# Design review: a nanobody against the Fusobacterium ulcerans HPt domain-containing protein

Target, the HPt domain-containing protein: MNYKEVLKEHGTDIEVTLLRFCQDEKLYKRFLERFFRGENVERIREICKDEKYQELEIATHTYKGVCGNLGLSKLQKYFEEIREKIRKENYENLEELIEKALKEKKELGEALEKSRDWY

Starting nanobody, numbered sequentially along the chain: EVQLVESGGGLVKPGGSLRLSCAASGFTSSPTLMAWFRQAPGKEREFVSAILLYNFIVYADSVKGRFTISRDNAKNSLYLQMNSLRAEDTAVYYCAAVAYDGGGDTKLYWGQGTLVTVSS

Backbone model:
Amino acid sequence: MNYKEVLKEHGTDIEVTLLRFCQDEKLYKRFLERFFRGENVERIREICKDEKYQELEIATHTYKGVCGNLGLSKLQKYFEEIREKIRKENYENLEELIEKALKEKKELGEALEKSRDWY
Amino acid sequence: EVQLVESGGGLVKPGGSLRLSCAASGFTSSPTLMAWFRQAPGKEREFVSAILLYNFIVYADSVKGRFTISRDNAKNSLYLQMNSLRAEDTAVYYCAAVAYDGGGDTKLYWGQGTLVTVSS
């Protein structure tokens, strides 16, 4: 399975997304690598445990925007939901929602690493 | 009308530094991606660096550690700090931006380029 097929399986509209990256697949892959391998998204777990909700809102706002640009629609929705809960001061089940987001990131990142044309 | 205007090119000795600027105007919304490309004489245009929103940045391997990209979202301006310049960096440097055109489509826009010459 090539990397585009993996992304489609996880909800990415590849054609719309590639337009955002100069229709340059190499550039798009560089940004995917930057997000999955170069960004410590998992830090939001500790931020939440430490009850640093202002910091958590900023991080999830950032990741919502980045995921939207990368076409990672499922992740984008998770980060929007987390952010909206914080904005409403509703912390119920927030840790569970964070774990769902991080599980999706892990699964997609692992699938991309195994894809035929990732490197 | 959308315009990208590069500046800051010039002649510099190997090991020197230059800072390129790109002024973007005419966009109805901030570009989602801005980038630098370069084209040396007789070669195809090649990727140098790009920046997505929230300081998500990538570099070509040949410039990593020597070049630093940055953008000012309020001004829609893009910068490239080039340090430890080499003769191989000699090229016309182009600013690029991707933005919505107001009709629901994204478009790729290019500047006219600025010449960087690295020579003894």

All structures were computed rather than measured, and each mutation's effect was inferred from how a prediction model scored the interface.

## The CDR loops and the target's Arg20 edge

The first candidate put arginine in place of Thr32, phenylalanine in place of Leu53, valine in place of Phe56 and isoleucine in place of Val98. Phe56 had lain against the target's Phe31, Arg34, Phe35, Glu39 and Val66, and Val98 against its Arg20 and Cys22; the other two only grazed it. Predicted affinity decreased sharply, and the start remained the incumbent. No reliable pose emerged, so the loss could not be traced to one mutation.

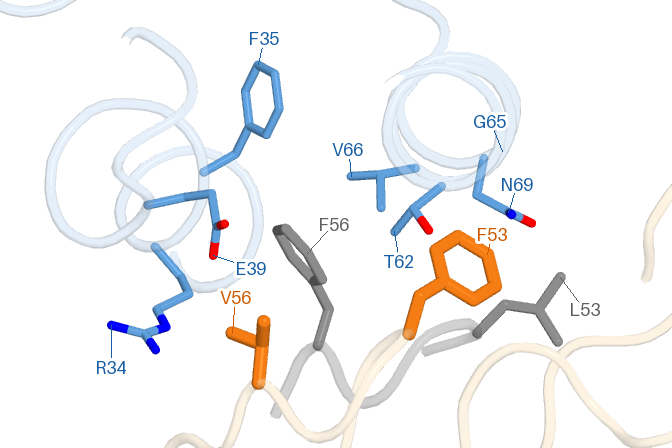
Valine in place of Phe56 and phenylalanine in place of Leu53 near target Arg34, Phe35 and Val66, with old side chains gray, new ones orange and target residues blue. Throughout, dashed lines are the polar contacts of just the one model drawn; some don't hold up in repeat predictions, and the text doesn't count them.

Next came tyrosine in place of both Val98 and Thr106, the latter having brushed target Leu19 and Arg20. The score was essentially level, and neither was kept. Tyr98 rested on those two target residues while Tyr106 found no lasting partner, suggesting that contacts were merely traded.

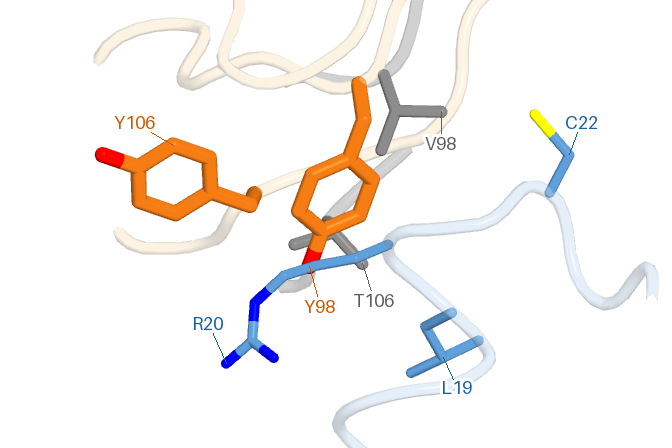
Tyrosines in place of Val98 and Thr106, beside target Leu19, Arg20 and Cys22.

Arginine in place of Asp105 altered a CDR3 residue with no stable target contact. This candidate was superior by the score and became the incumbent. Arg105 made no lasting contact either, so direct interactions did not explain the gain.

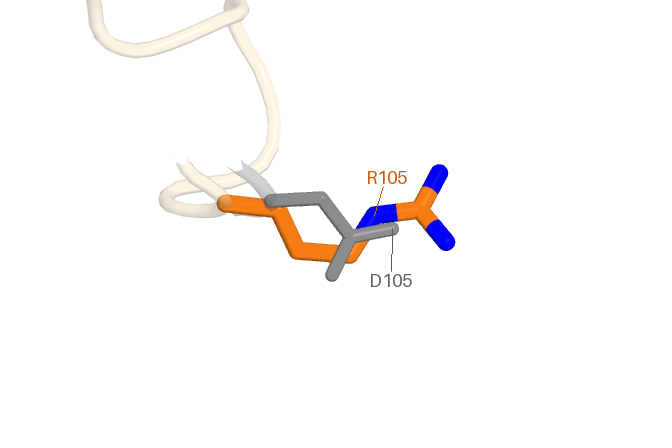
Arginine in place of Asp105, with no target residue near enough to draw.

## Around the target's Phe21 and Phe31

Histidine in place of Ala50 was paired with valine in place of Ile51. Ala50 had sat against target Phe31, which Ile51 only skimmed. The pair was predicted to bind much more weakly and was dropped. The binder could not be placed with confidence, perhaps because histidine needed more room than alanine's methyl group.

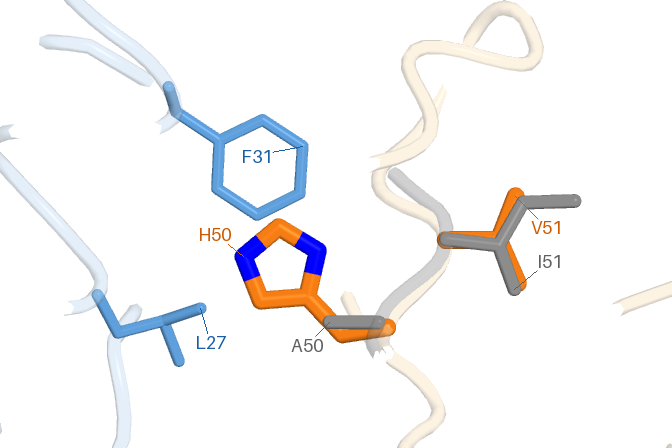
Histidine in place of Ala50 and valine in place of Ile51, overlaid on the earlier pose by target Leu27 and Phe31.

In CDR1, isoleucine in place of Leu33 reshaped a side chain touching target Phe21 and Phe31. Predicted affinity decreased, so leucine stayed. Ile33 kept both partners and also reached target Leu27; the contacts offered no explanation, though branching nearer the backbone may have fitted less well.

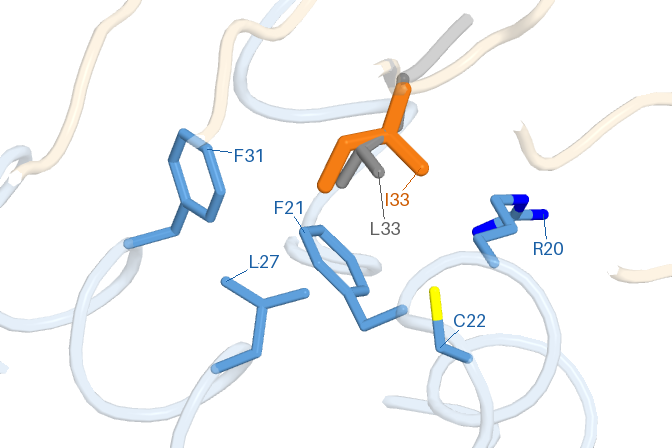
Isoleucine in place of Leu33, among target Phe21, Leu27 and Phe31.

Another candidate combined valine in place of Leu52, glutamate in place of Asn55, tyrosine in place of Phe56 and aspartate in place of Val98. Leu52 had met target Phe21, Phe31 and Asn69, Phe56 the patch around target Phe35, and Val98 target Arg20; Asn55 had no regular partner. It proved far inferior by the score and was discarded. The binder shifted, with Tyr56 retaining only target Arg34 and Asp98 hydrogen-bonding to target Asn69. Binder positions 33 and 52 both lost target Phe21, suggesting that new polar contacts could not replace hydrophobic packing.

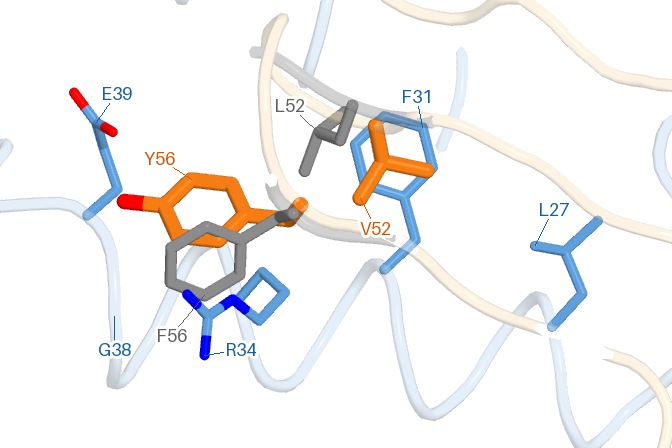
Tyrosine in place of Phe56 and valine in place of Leu52 near target Phe31 and Arg34, with the old binder overlaid on the new pose.

Arginine in place of Ala50, the neighbour of target Phe31, was then tested alone. Predicted affinity decreased steeply, and alanine was retained. As with histidine, no dependable pose resulted, consistent with a site that excluded large polar side chains.

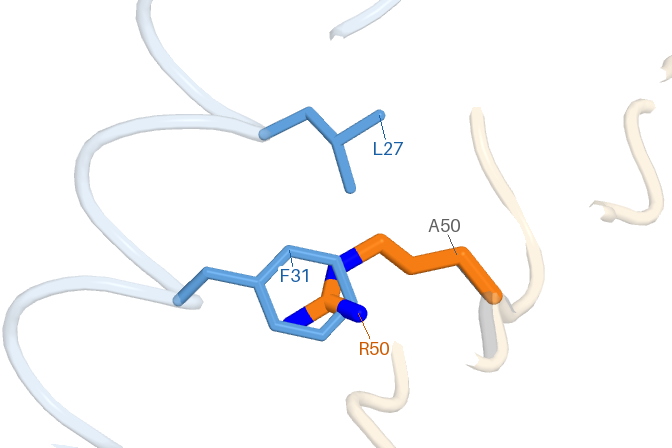
Arginine in place of Ala50, overlaid on the earlier pose beside target Leu27 and Phe31.

## The CDR2 and CDR3 margins

Histidine in place of Tyr54 and leucine in place of Phe56 came with aspartate in place of Tyr100 and arginine in place of Leu108. Tyr54 had hydrogen-bonded to the target's His61 and touched its Thr62, Gly65 and Val66, beside the patch under Phe56. Tyr100 had grazed target Arg20, and Leu108 had contacted target Cys22. Predicted affinity hardly moved, and the incumbent stood. His54 and Leu56 covered less of the target, but Arg108 formed a salt bridge with target Asp24, possibly compensating.

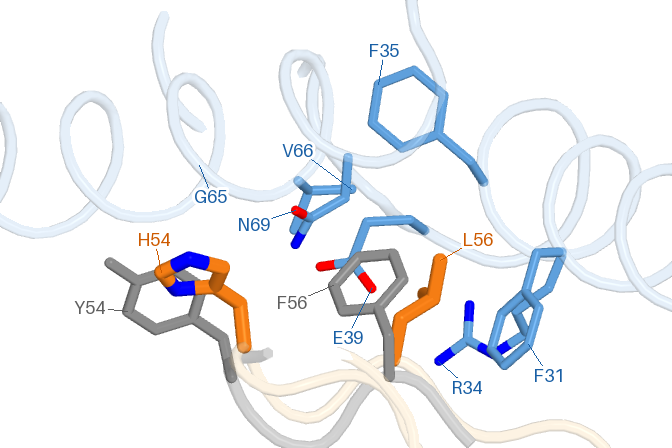
Leucine in place of Phe56 and histidine in place of Tyr54, near target Phe31, Arg34 and Gly65.

Tryptophan in place of Tyr59 enlarged a residue that made a backbone hydrogen bond with target Arg30. The candidate was inferior by the score and was set aside. That bond survived, leaving the loss unexplained.

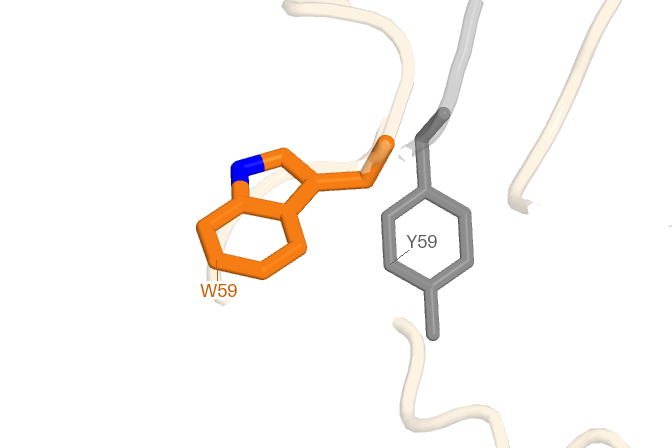
Tryptophan in place of Tyr59, with no target residue within drawing range.

Isoleucine in place of Thr106 revisited the light contact with target Leu19 and Arg20. It was predicted to bind more tightly and was carried forward. Ile106 settled against both, probably because its aliphatic side chain suited leucine and arginine's hydrocarbon stem, which tyrosine here had not engaged.

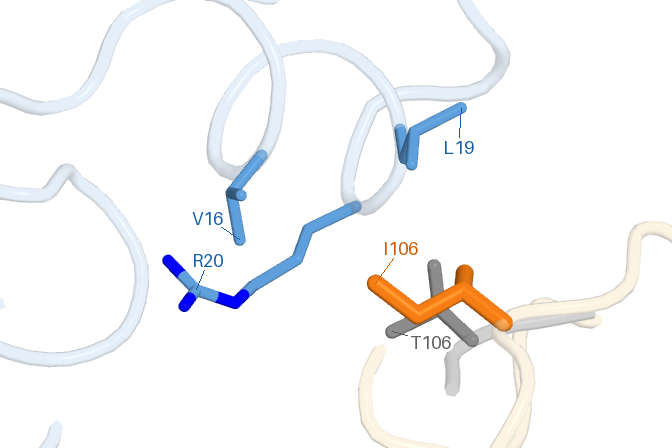
Isoleucine in place of Thr106, facing target Val16, Leu19 and Arg20.

## CDR2 across the target's helices

Methionine in place of Leu52 accompanied arginine in place of Val98. The leucine had touched the target's Phe21, Phe31 and Asn69, and the valine its Arg20. A large decrease in predicted affinity ruled the pair out. Met52 kept the same partners and Arg98 formed a salt bridge with target Asp24, but Ile106 lost target Leu19. Either methionine's flexibility or disturbed CDR3 packing could have been responsible.

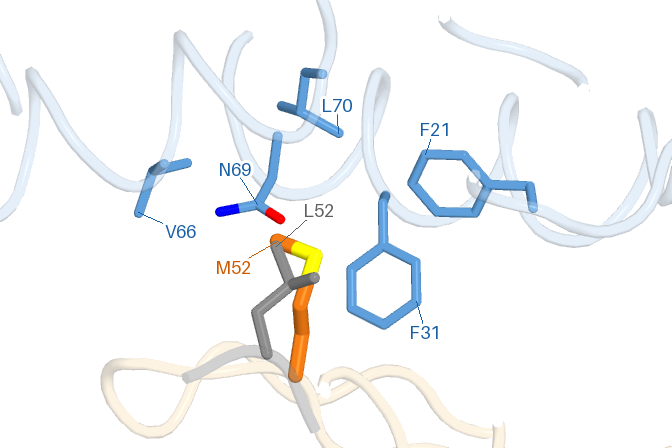
Methionine in place of Leu52, near target Phe21, Phe31 and Asn69.

Phenylalanine in place of Val58 added bulk against target Arg30, Phe31 and Arg34. This candidate was predicted to bind far more weakly, and valine remained. Phe58 and the binder's Phe47 both lacked the former contact with Arg30, and Leu52 lost target Phe21, as though the ring had wedged the surfaces apart.

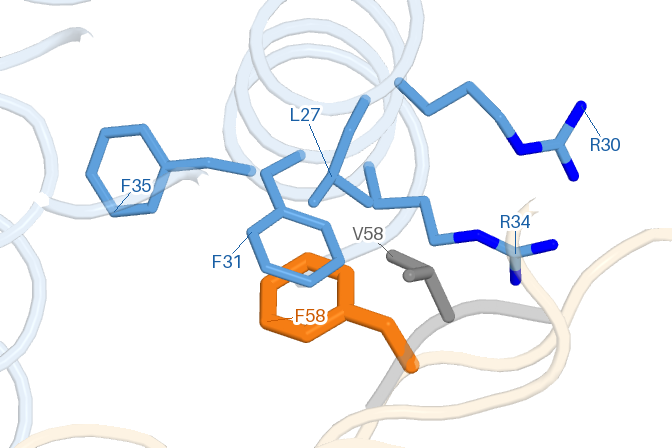
Phenylalanine in place of Val58, beside target Arg30, Phe31 and Arg34.

Leucine in place of Ile51 arrived with serine in place of Gly102. Ile51 had skimmed target Phe31, while Gly102 had no consistent contact. Predicted affinity increased, and both joined the incumbent. Neither gained a partner, but Leu33 reached target Leu27 and Phe47 reached target Lys26, while Phe56 lost target Phe31. The benefit may therefore have been indirect.

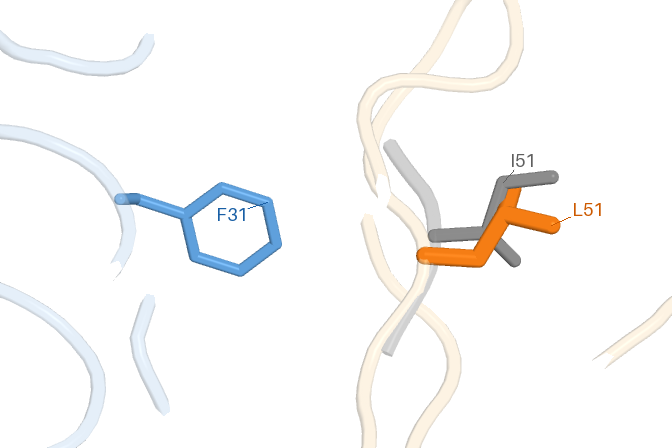
Leucine in place of Ile51, near target Phe31.

The following candidate had glutamate in place of Tyr54, serine in place of Asn55, tryptophan in place of Phe56 and asparagine in place of Leu108. In the incumbent, Tyr54 touched target Thr62, Asn55 brushed target Arg34, and Leu108 met target Cys22. Phe56 covered target Arg34, Phe35, Glu39 and Val66. Superior by the score, this became the new incumbent.

Trp56 added target Phe31 and Tyr63 to that patch, Asn108 hydrogen-bonded to the backbone of target Leu19, and Glu54 had no lasting partner. Nearby, Ile57 gained a backbone hydrogen bond with target Arg34. The broad indole plausibly filled the aromatic patch better, although no candidate isolated its contribution.

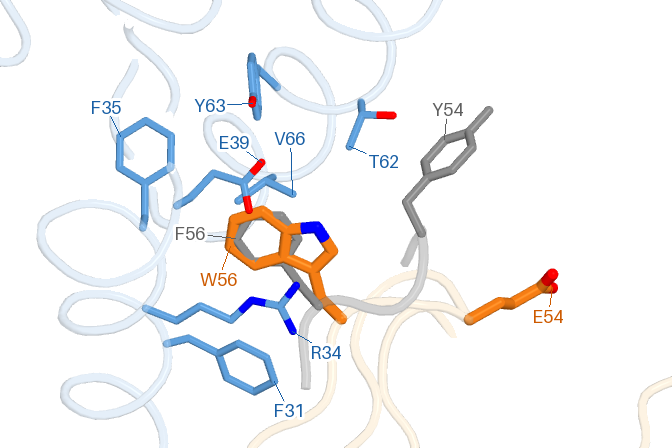
Tryptophan in place of Phe56 and glutamate in place of Tyr54, with target Phe31, Phe35, Thr62 and Tyr63.

Valine in place of Leu53 and arginine in place of Trp56 changed residues resting, respectively, on the target's Gly65 and Val66 and on that aromatic patch. Predicted affinity decreased greatly, and the incumbent held. No trustworthy pose was found; burying a charge among aromatic rings was a plausible cause, though the shorter valine may have contributed.

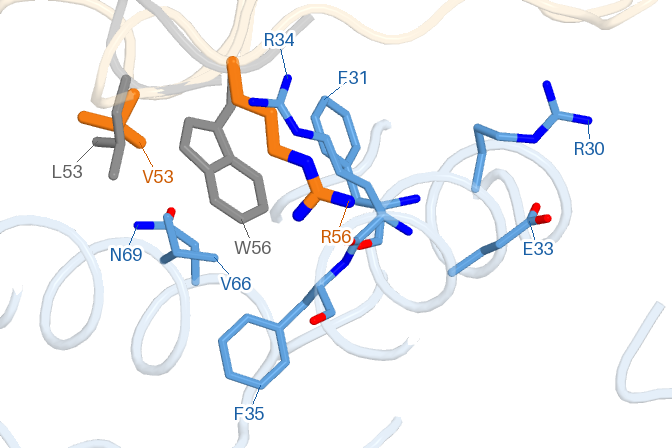
Arginine in place of Trp56 and valine in place of Leu53, overlaid on the earlier pose near target Phe31, Phe35 and Val66.

Serine in place of Leu33 was combined with tyrosine in place of Leu52. Both leucines had pressed against target Phe21 and Phe31. The result was far inferior by the score and was not adopted. Tyr52 kept its position's partners and hydrogen-bonded to target Asn69, but Ser33 merely grazed target Arg20. Lost hydrophobic cover probably mattered, though crowding by tyrosine could not be excluded.

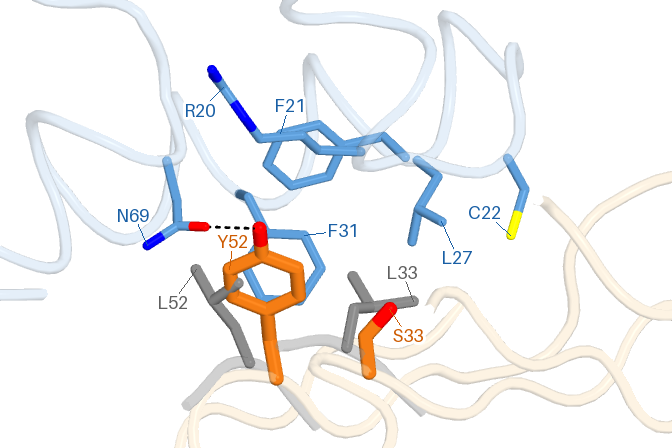
Tyrosine in place of Leu52 and serine in place of Leu33, by target Phe21, Phe31 and Asn69.

## The interface as a whole

The best design carried Leu51, Glu54, Ser55, Trp56, Ser102, Arg105, Ile106 and Asn108. Its interface was modelled confidently, and it was predicted to bind far more tightly than the start.

Its sequence: EVQLVESGGGLVKPGGSLRLSCAASGFTSSPTLMAWFRQAPGKEREFVSALLLESWIVYADSVKGRFTISRDNAKNSLYLQMNSLRAEDTAVYYCAAVAYDSGGRIKNYWGQGTLVTVSS

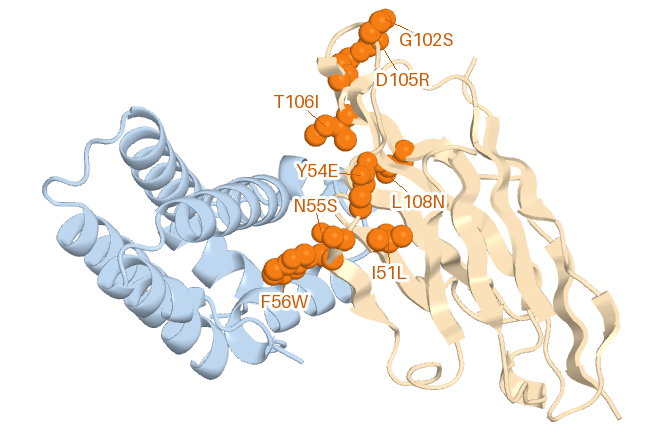
The final complex, with the target pale blue, the binder pale orange and side chains differing from the start as orange spheres.

The predictions favored a closely fitted hydrophobic surface around the target's Phe21, Leu27 and Phe31, built from leucines at binder positions 33 and 52, a small alanine at 50 and a compact valine at 58. Beside it, they favored a large nonpolar side chain at 56, with tryptophan reaching target Phe35 and Tyr63 in the best combination, and isoleucine at 106 against target Leu19 and Arg20. Polar contacts completed the modelled interface: backbone hydrogen bonds from binder positions 57 and 59 to target Arg34 and Arg30, and a salt bridge from binder Asp61 to that same Arg30.

Binder positions 54 and 108 appeared tolerant of change. The predictions disfavored large polar residues at 50, phenylalanine at 58, isoleucine at 33 and tryptophan at 59. Combinations that replaced Leu52, or put serine at 33 or arginine at 56, also fared poorly, and new salt bridges brought no net predicted gain where hydrophobic packing was lost.